Nanobody variants against a bacterial STAS/SEC14 domain-containing protein

The target is a bacterial STAS/SEC14 domain-containing protein: MRFDIARDDERRQLIVTVSGPVTTEDVSKLIAAVRGESVSTYGLLYDAREIDVNGEMTAYYIRDLAASARLHAPLGGASIAIVTNNEALHGLARMYASLIEGSGYLVEVFQDRESAARWLDETSIDRH

The starting nanobody, numbered sequentially rather than by an antibody scheme: EVQLVESGGGLVQAGGSLRLSCVASGITISDRFLAWYRQPPGNERDWVATIWEGGTYYADSVKGRFTVSRDNAKNTLYLQMNSLEPEDTATYYCWDLRYNIWGQGTLVTVSS

Here is the predicted structure of the unmutated complex.
Amino acid sequence: MRFDIARDDERRQLIVTVSGPVTTEDVSKLIAAVRGESVSTYGLLYDAREIDVNGEMTAYYIRDLAASARLHAPLGGASIAIVTNNEALHGLARMYASLIEGSGYLVEVFQDRESAARWLDETSIDRH
Amino acid sequence: EVQLVESGGGLVQAGGSLRLSCVASGITISDRFLAWYRQPPGNERDWVATIWEGGTYYADSVKGRFTVSRDNAKNTLYLQMNSLEPEDTATYYCWDLRYNIWGQGTLVTVSS
């Protein structure tokens, strides 16, 4: 898995673009990189449109990502937007959302990055 | 070659029950990541339920009413649907993660 992390400090968004097949090492590296940005109050945008989900290990990776999110949930909550472009990937994103239900996150799935970013703006906890 | 074939769809009254089957060929369903999706009329396919080694998972809209299971001896995935609502009307598909393949679908119509 390749990933790129971009900070948008004006919108208070962390934008993570992921692509290719997923490995255990890559998931661990992604989790560490996101935490290393030290912006737990930012909205989180995962652009997963280019990820390859055809591997048998994909379900374990989704569980690992969910477990990490639950373990590190900020006290004030946070918003996660997931961008997908096909029905299978959309369903996997919905499964992820169900796994972190009740952890203080708001999670929503979108078909394009602009809609996801706008939703993060509208649901930002720092709007209080 | 890998194929998934759904069956068991039909017309049922609200509050009723129906069991869908998905027979697999070319693969053994034990220990695989398999899912049910549904496509309501005029909409995209949406996730319903998943079964894999780590357990079973359900969309909020069906939780408590639907049960996914498998029979390894028959190489068949099942979806037991109880307390059906008109909003459950859709073509139901089974899906295999490894090969990213879909069945042809089976239509479920829930009347009020």
């Amino acid at each position: 898995m390749r990933f790129d992390i971009a900070r948008d400090d004006e919108r208070r968004q962390l934008i993570v673009t992921v692509s290719g097949p997923v490995t255990t090492e890559d998931v661990s590296k992604l989790i560490a990189a996101v935490r290393g940005e030290s912006v737990s109050t930012y909205g989180l945008l995962y652009d997963a449109r280019e990820i390859d989900v055809n591997g048998e290990m994909t379900a374990y990776y989704i569980r690992d990502l969910a477990a990490s999110a639950r373990l590190h949930a900020p006290l004030g909550g946070a918003s996660i937007a997931i961008v997908t472009n096909n029905e299978a990937l959309h369903g996997l994103a919905r499964m992820y959302a169900s796994l972190i239900e009740g952890s203080g996150y708001l999670v929503e799935v979108f078909q394009d990055r602009e809609s996801a970013a706008r939703w993060l703006d509208e649901t930002s906890i720092d709007r209080h | 070659e890998v194929q998934l074939v759904e069956s068991g769809g039909g017309l049922v009254q609200a509050g009723g029950s129906l069991r869908l089957s998905c027979v697999a060929s070319g693969i053994t369903i034990s220990d695989r990541f398999l899912a049910w999706y549904r496509q309501p009329p005029g909409n995209e396919r949406d996730w319903v339920a998943t079964i894999w080694e780590g357990g079973t998972y359900y969309a909020d809209s069906v939780k408590g009413r639907f049960t996914v299971s498998r029979d390894n001896a028959k190489n068949t995935l099942y979806l037991q649907m109880n307390s059906l609502e008109p909003e459950d009307t859709a073509t139901y598909y089974c899906w295999d993660l490894r090969y990213n393949i879909w069945g042809q679908g089976t239509l479920v119509t829930v009347s009020s």

All structures and binding effects described here come from computation, not from laboratory measurement.

1. The F33->L, L34->T, Y57->F variant is predicted to bind about as well as the starting nanobody. Binder L33 keeps the phenylalanine's contacts with target A59, L92 and M95, while F57 stays against target M95 and L99 and adds S98. Position 34 has no lasting contact either way. Elsewhere, binder L97 gains target T58, but binder D46 loses its salt bridge to target R94. The start remains the parent sequence, on which the next variant is built.

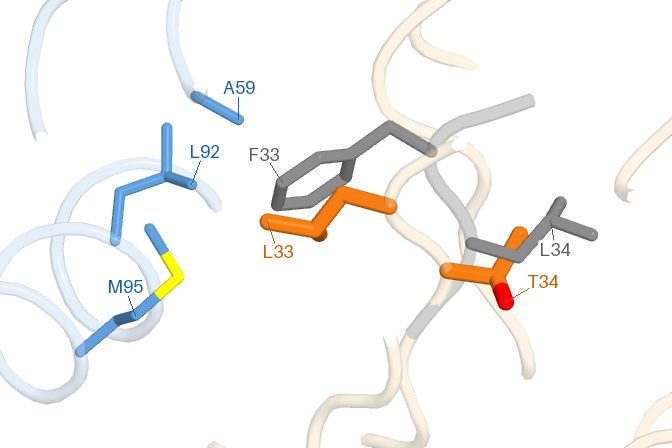
Binder changes F33->L and L34->T, with old side chains in gray, new ones in orange, and target A59, L92 and M95 in blue. Only one of the repeated predictions is pictured each time, with dashes for its possible hydrogen bonds; the description keeps to bonds found in a majority of the models.

2. Y57->D is predicted to make a worse binder. The tyrosine, in CDR2, rests on target M95 and L99, whereas the aspartate variant cannot be placed reliably on the target. A short, charged side chain probably suits this hydrophobic patch poorly.

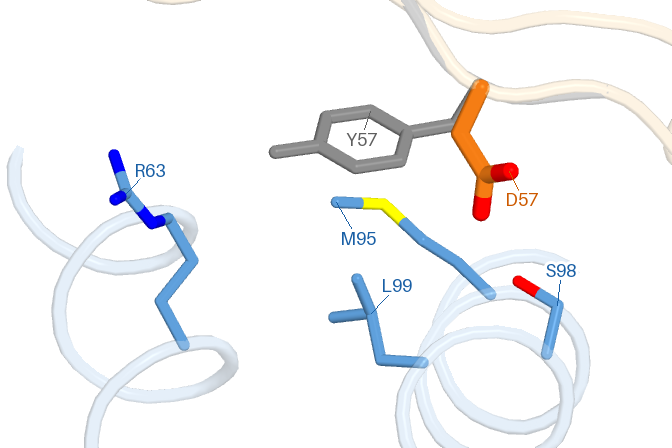
Y57->D laid onto the parent's pose, with target R63, M95, S98 and L99.

3. For the F33->L variant, predicted binding stays about the same. The smaller CDR1 side chain holds on to target A59 and M95 but lets go of L92. New contacts from binder W52 to target M95 and binder L97 to target T58 may compensate. The change is not kept.

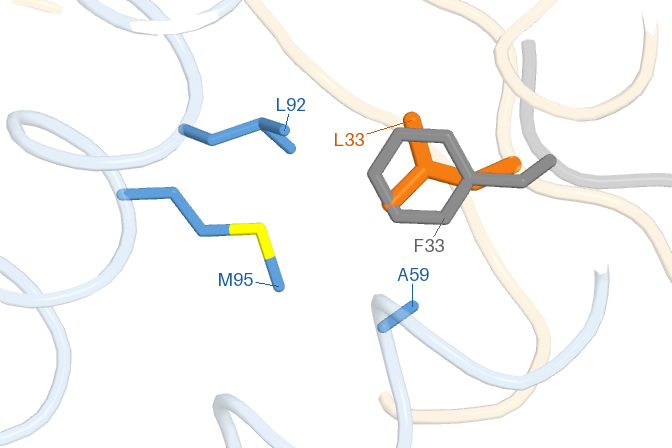
F33->L beside target A59, L92 and M95.

4. In silico, G55->R should raise affinity greatly. Neither glycine nor arginine at this CDR2 position touches the target consistently, so the effect may be indirect. Nearby, binder E53 gains a salt bridge to target R63. In CDR3, L97 gains a backbone hydrogen bond to target G55 and a contact with T58. Replacing a flexible glycine may settle CDR2 into a more suitable shape. This variant becomes the parent sequence.

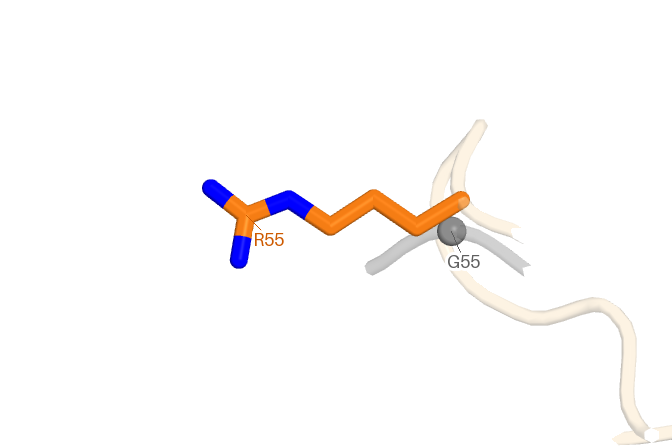
Binder G55->R, with no target residue close enough to draw.

5. F33->L, now on the parent carrying R55: a worse binder, by prediction. This time leucine keeps target L92 and M95 but loses A59, and binder W47 and T50 both come away from target M95. Thinner packing around that methionine may explain why a previously neutral change now has a cost. The parent keeps F33.

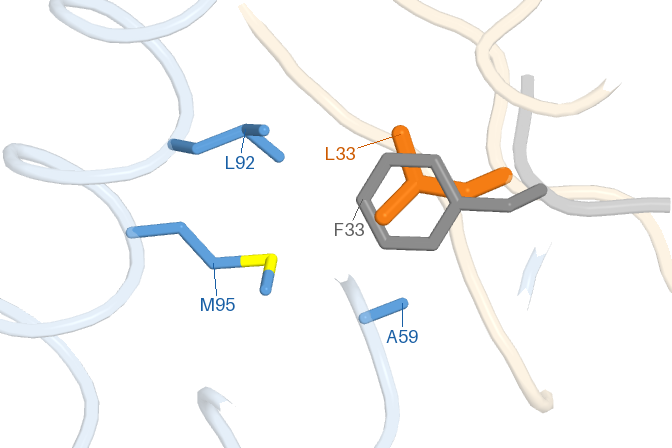
F33->L with target A59, L92 and M95.

6. The sequence containing Y58->R, Y99->N and N100->Y is modelled as binding far more loosely. In the parent, binder Y58 and Y99 only graze target S98 and N54, respectively, while binder N100 lies against target V53 and N54. The variant has no dependable bound arrangement, so the loss cannot be traced to any one change. All three are dropped.

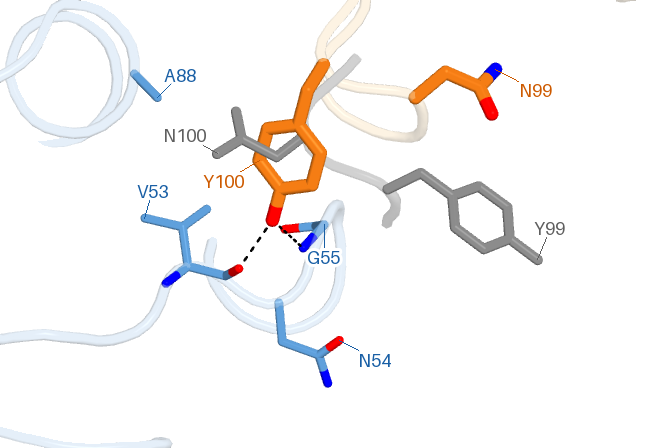
N100->Y and Y99->N near target V53, N54, G55 and A88.

7. The E53->N, Y57->V, R98->Y variant is predicted to bind far worse. It removes the charges behind two salt bridges, binder E53 to target R63 and binder R98 to target E56, along with the ring covering target M95 and L99. Any of these losses could matter, and no trustworthy complex emerges to tell them apart. The parent sequence stands.

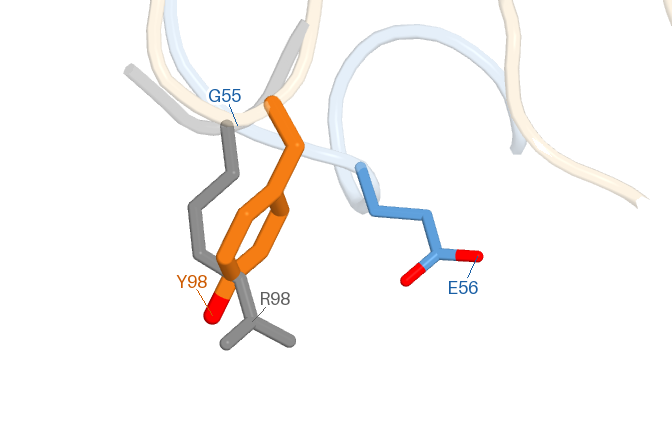
R98->Y beside target G55 and E56.

8. Together, G54->D, Y57->F and Y99->D are expected to make a much worse binder. Binder F57 still covers target M95 and L99, and position 54 remains out of contact. Binder position 99 loses its light touch on target N54, and binder N100 slips off target V53. These small shifts do not readily explain so large a drop, and the variant is set aside.

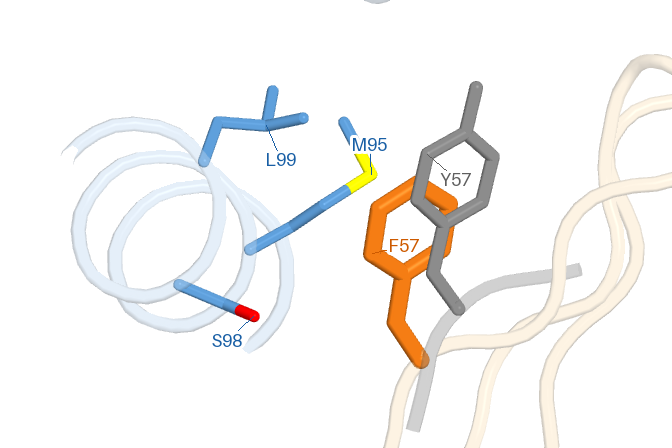
Y57->F with target M95, S98 and L99.

9. For Y57->F alone, predicted binding deteriorates. Both rings sit on target M95 and L99, so the contacts offer no clear reason. Tyrosine's hydroxyl is the only chemical difference, and it appears to help in this parent, which keeps Y57.

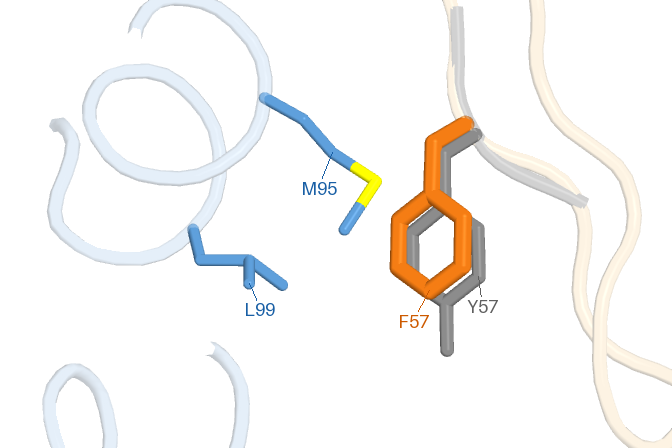
Y57->F beside target M95 and L99.

10. In silico, E53->I should lower affinity sharply. The CDR2 glutamate forms a hydrogen bond with target Y60 and a salt bridge with target R63. Isoleucine's hydrocarbon side chain can do neither, which probably explains why the variant finds no convincing position on the target. E53 stays.

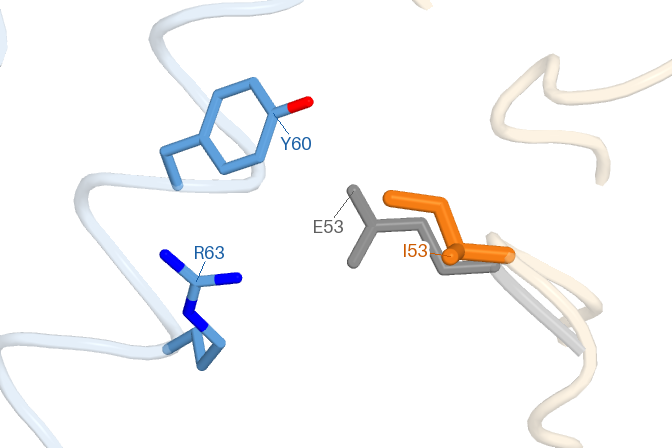
E53->I laid onto the parent's pose, with target Y60 and R63.

11. G54->D on its own: a weaker binder in the prediction. Neither residue at this CDR2 position has a persistent target contact, yet binder L97 loses its backbone hydrogen bond to target G55, and binder N100 loses target V53. Glycine may permit a turn that aspartate strains, or the added charge may be unwelcome beside binder E53. The parent is unchanged.

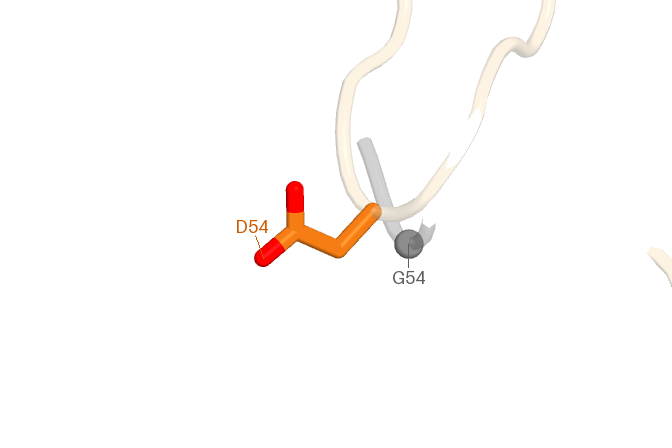
Binder G54->D, with no target residue near enough to show.

12. The sequence containing L97->V is computed to bind far more loosely. The CDR3 leucine nestles against target G55, T58 and A59, with a backbone hydrogen bond to that glycine. The variant cannot be positioned with confidence. Valine is shorter and branches closer to the backbone, so it may fail to fill the same space. L97 is retained.

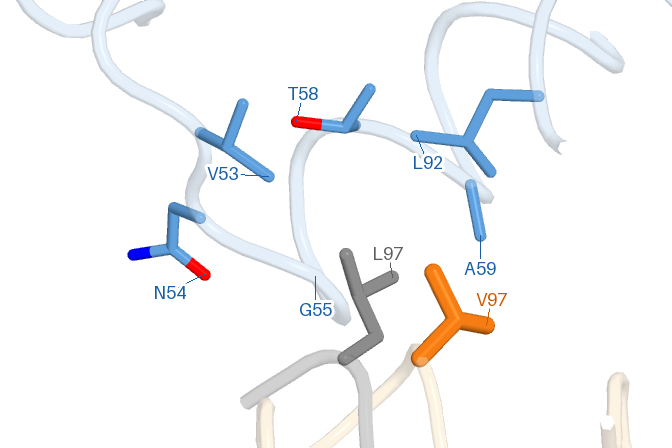
L97->V among target V53, N54, G55, T58, A59 and L92.

13. The F33->P variant is predicted to bind much worse. Phenylalanine spans target A59, L92 and M95, all in helices, while the proline variant yields no reliable complex. Proline probably lacks the reach to cover this surface, and its constrained backbone may also distort CDR1. The change is discarded.

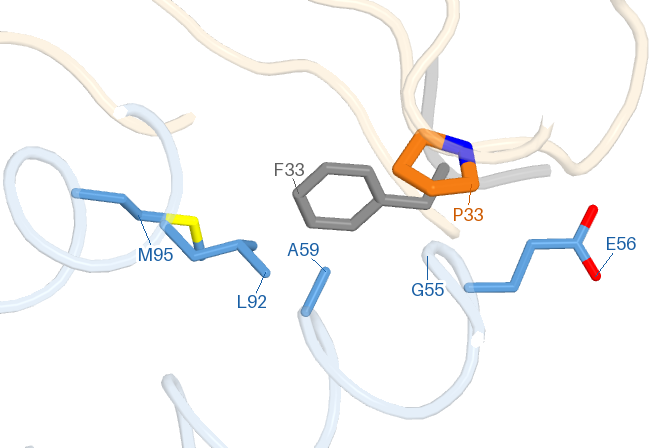
F33->P with target G55, E56, A59, L92 and M95.

14. R98->K is predicted to be a roughly neutral change. The CDR3 arginine makes a salt bridge with target E56 and a backbone hydrogen bond with target G55, whereas lysine only brushes both. Binder L97 also loses its backbone bond to target G55. These polar links therefore seem to contribute less than their appearance suggests. The parent keeps R98.

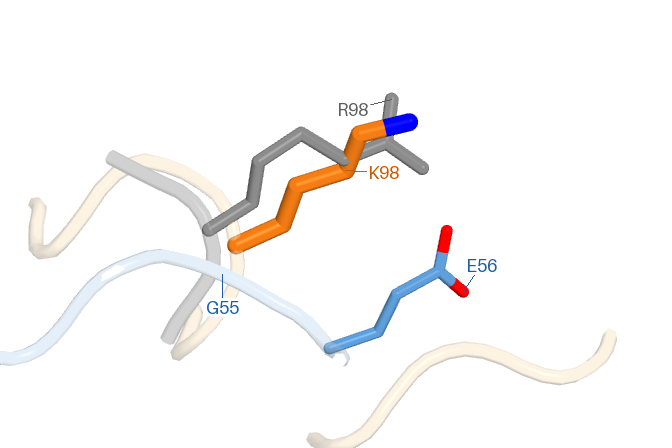
R98->K beside target G55 and E56.

15. For the D31->G, F33->L, Y57->F variant, predicted binding improves. Position 31, in CDR1, has no stable target contact before or after. Binder L33 retains only target M95, and F57 stays on target M95 and L99. Framework Y37 shifts its packing from target A88 to E87 and gains a hydrogen bond to that glutamate's backbone, while binder E44 and W47 lose target E87 and M95, respectively. F33->L and Y57->F each hurt this parent alone, but D31->G is never tested alone, so the gain belongs to the combination. This becomes the parent sequence.

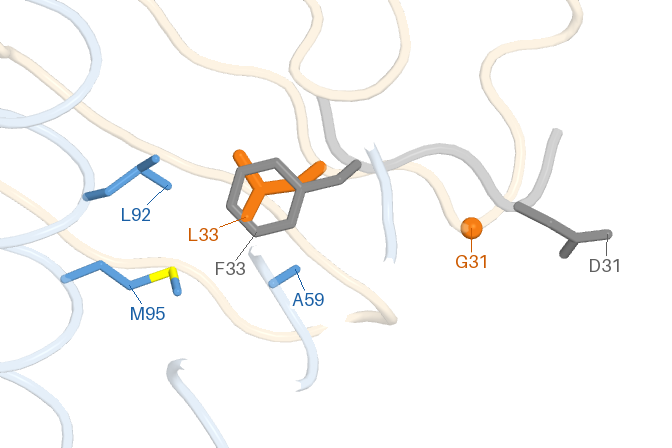
F33->L and D31->G with target A59, L92 and M95.

16. In silico, L97->N should lower affinity greatly. Leucine presses against target G55 and A59 in this parent, while asparagine merely skims them and their neighbors. Binder L33 regains target A59, apparently without making up the loss. As with valine, a side chain lacking leucine's hydrophobic reach seems to fit poorly. The change is not kept.

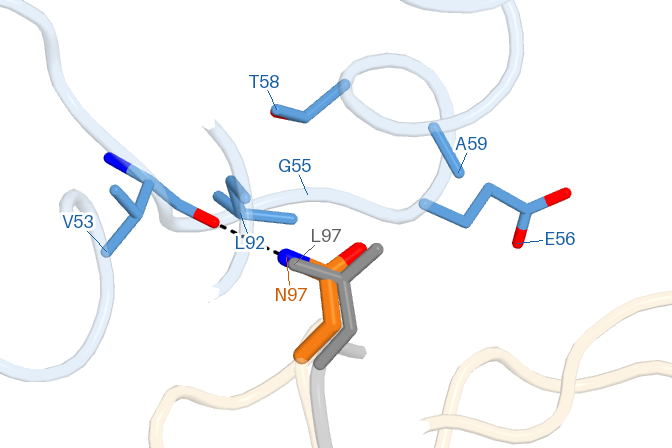
L97->N among target V53, G55, E56, T58, A59 and L92.

The best design is variant 15, which carries D31->G, F33->L, G55->R and Y57->F. It is predicted to bind far better than the start, with moderate confidence in its modelled interface.

Its sequence is: EVQLVESGGGLVQAGGSLRLSCVASGITISGRLLAWYRQPPGNERDWVATIWEGRTFYADSVKGRFTVSRDNAKNTLYLQMNSLEPEDTATYYCWDLRYNIWGQGTLVTVSS

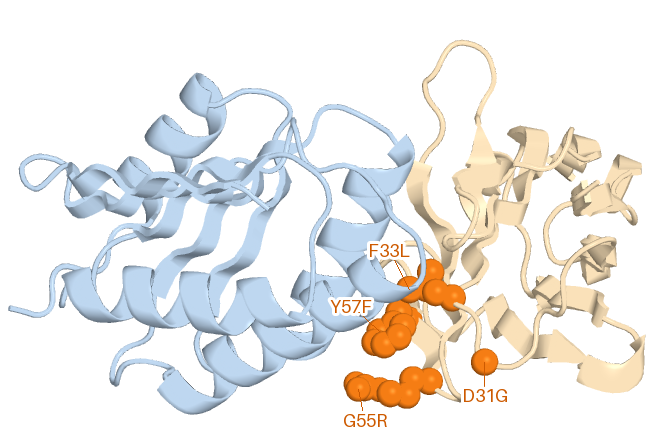
The final complex, with the target in pale blue, the binder in pale orange, and side chains that differ from the start as orange spheres.

Against this target, the predictions favor hydrophobic packing supported by well-placed charge. Binder position 97 prefers leucine against target G55 and A59, and position 53 prefers glutamate facing target Y60 and R63. Around target M95, the binder does best with phenylalanine or leucine at 33 and an aromatic ring at 57, with the choice depending on the rest of the sequence. Away from direct contact, the predictions favor binder G54 and R55, and G31 in company with L33 and F57.

Other binder positions carry the interface but are never varied. W52 lies on target A59, Y60 and R63, while binder Y37, W47 and W95 cover the helical stretch from target E87 to R94. Binder R45 and K63 form salt bridges with target E87 and E101, respectively.

The predictions argue against valine or asparagine at binder position 97, isoleucine at 53, proline at 33, and aspartate at 54 or 57.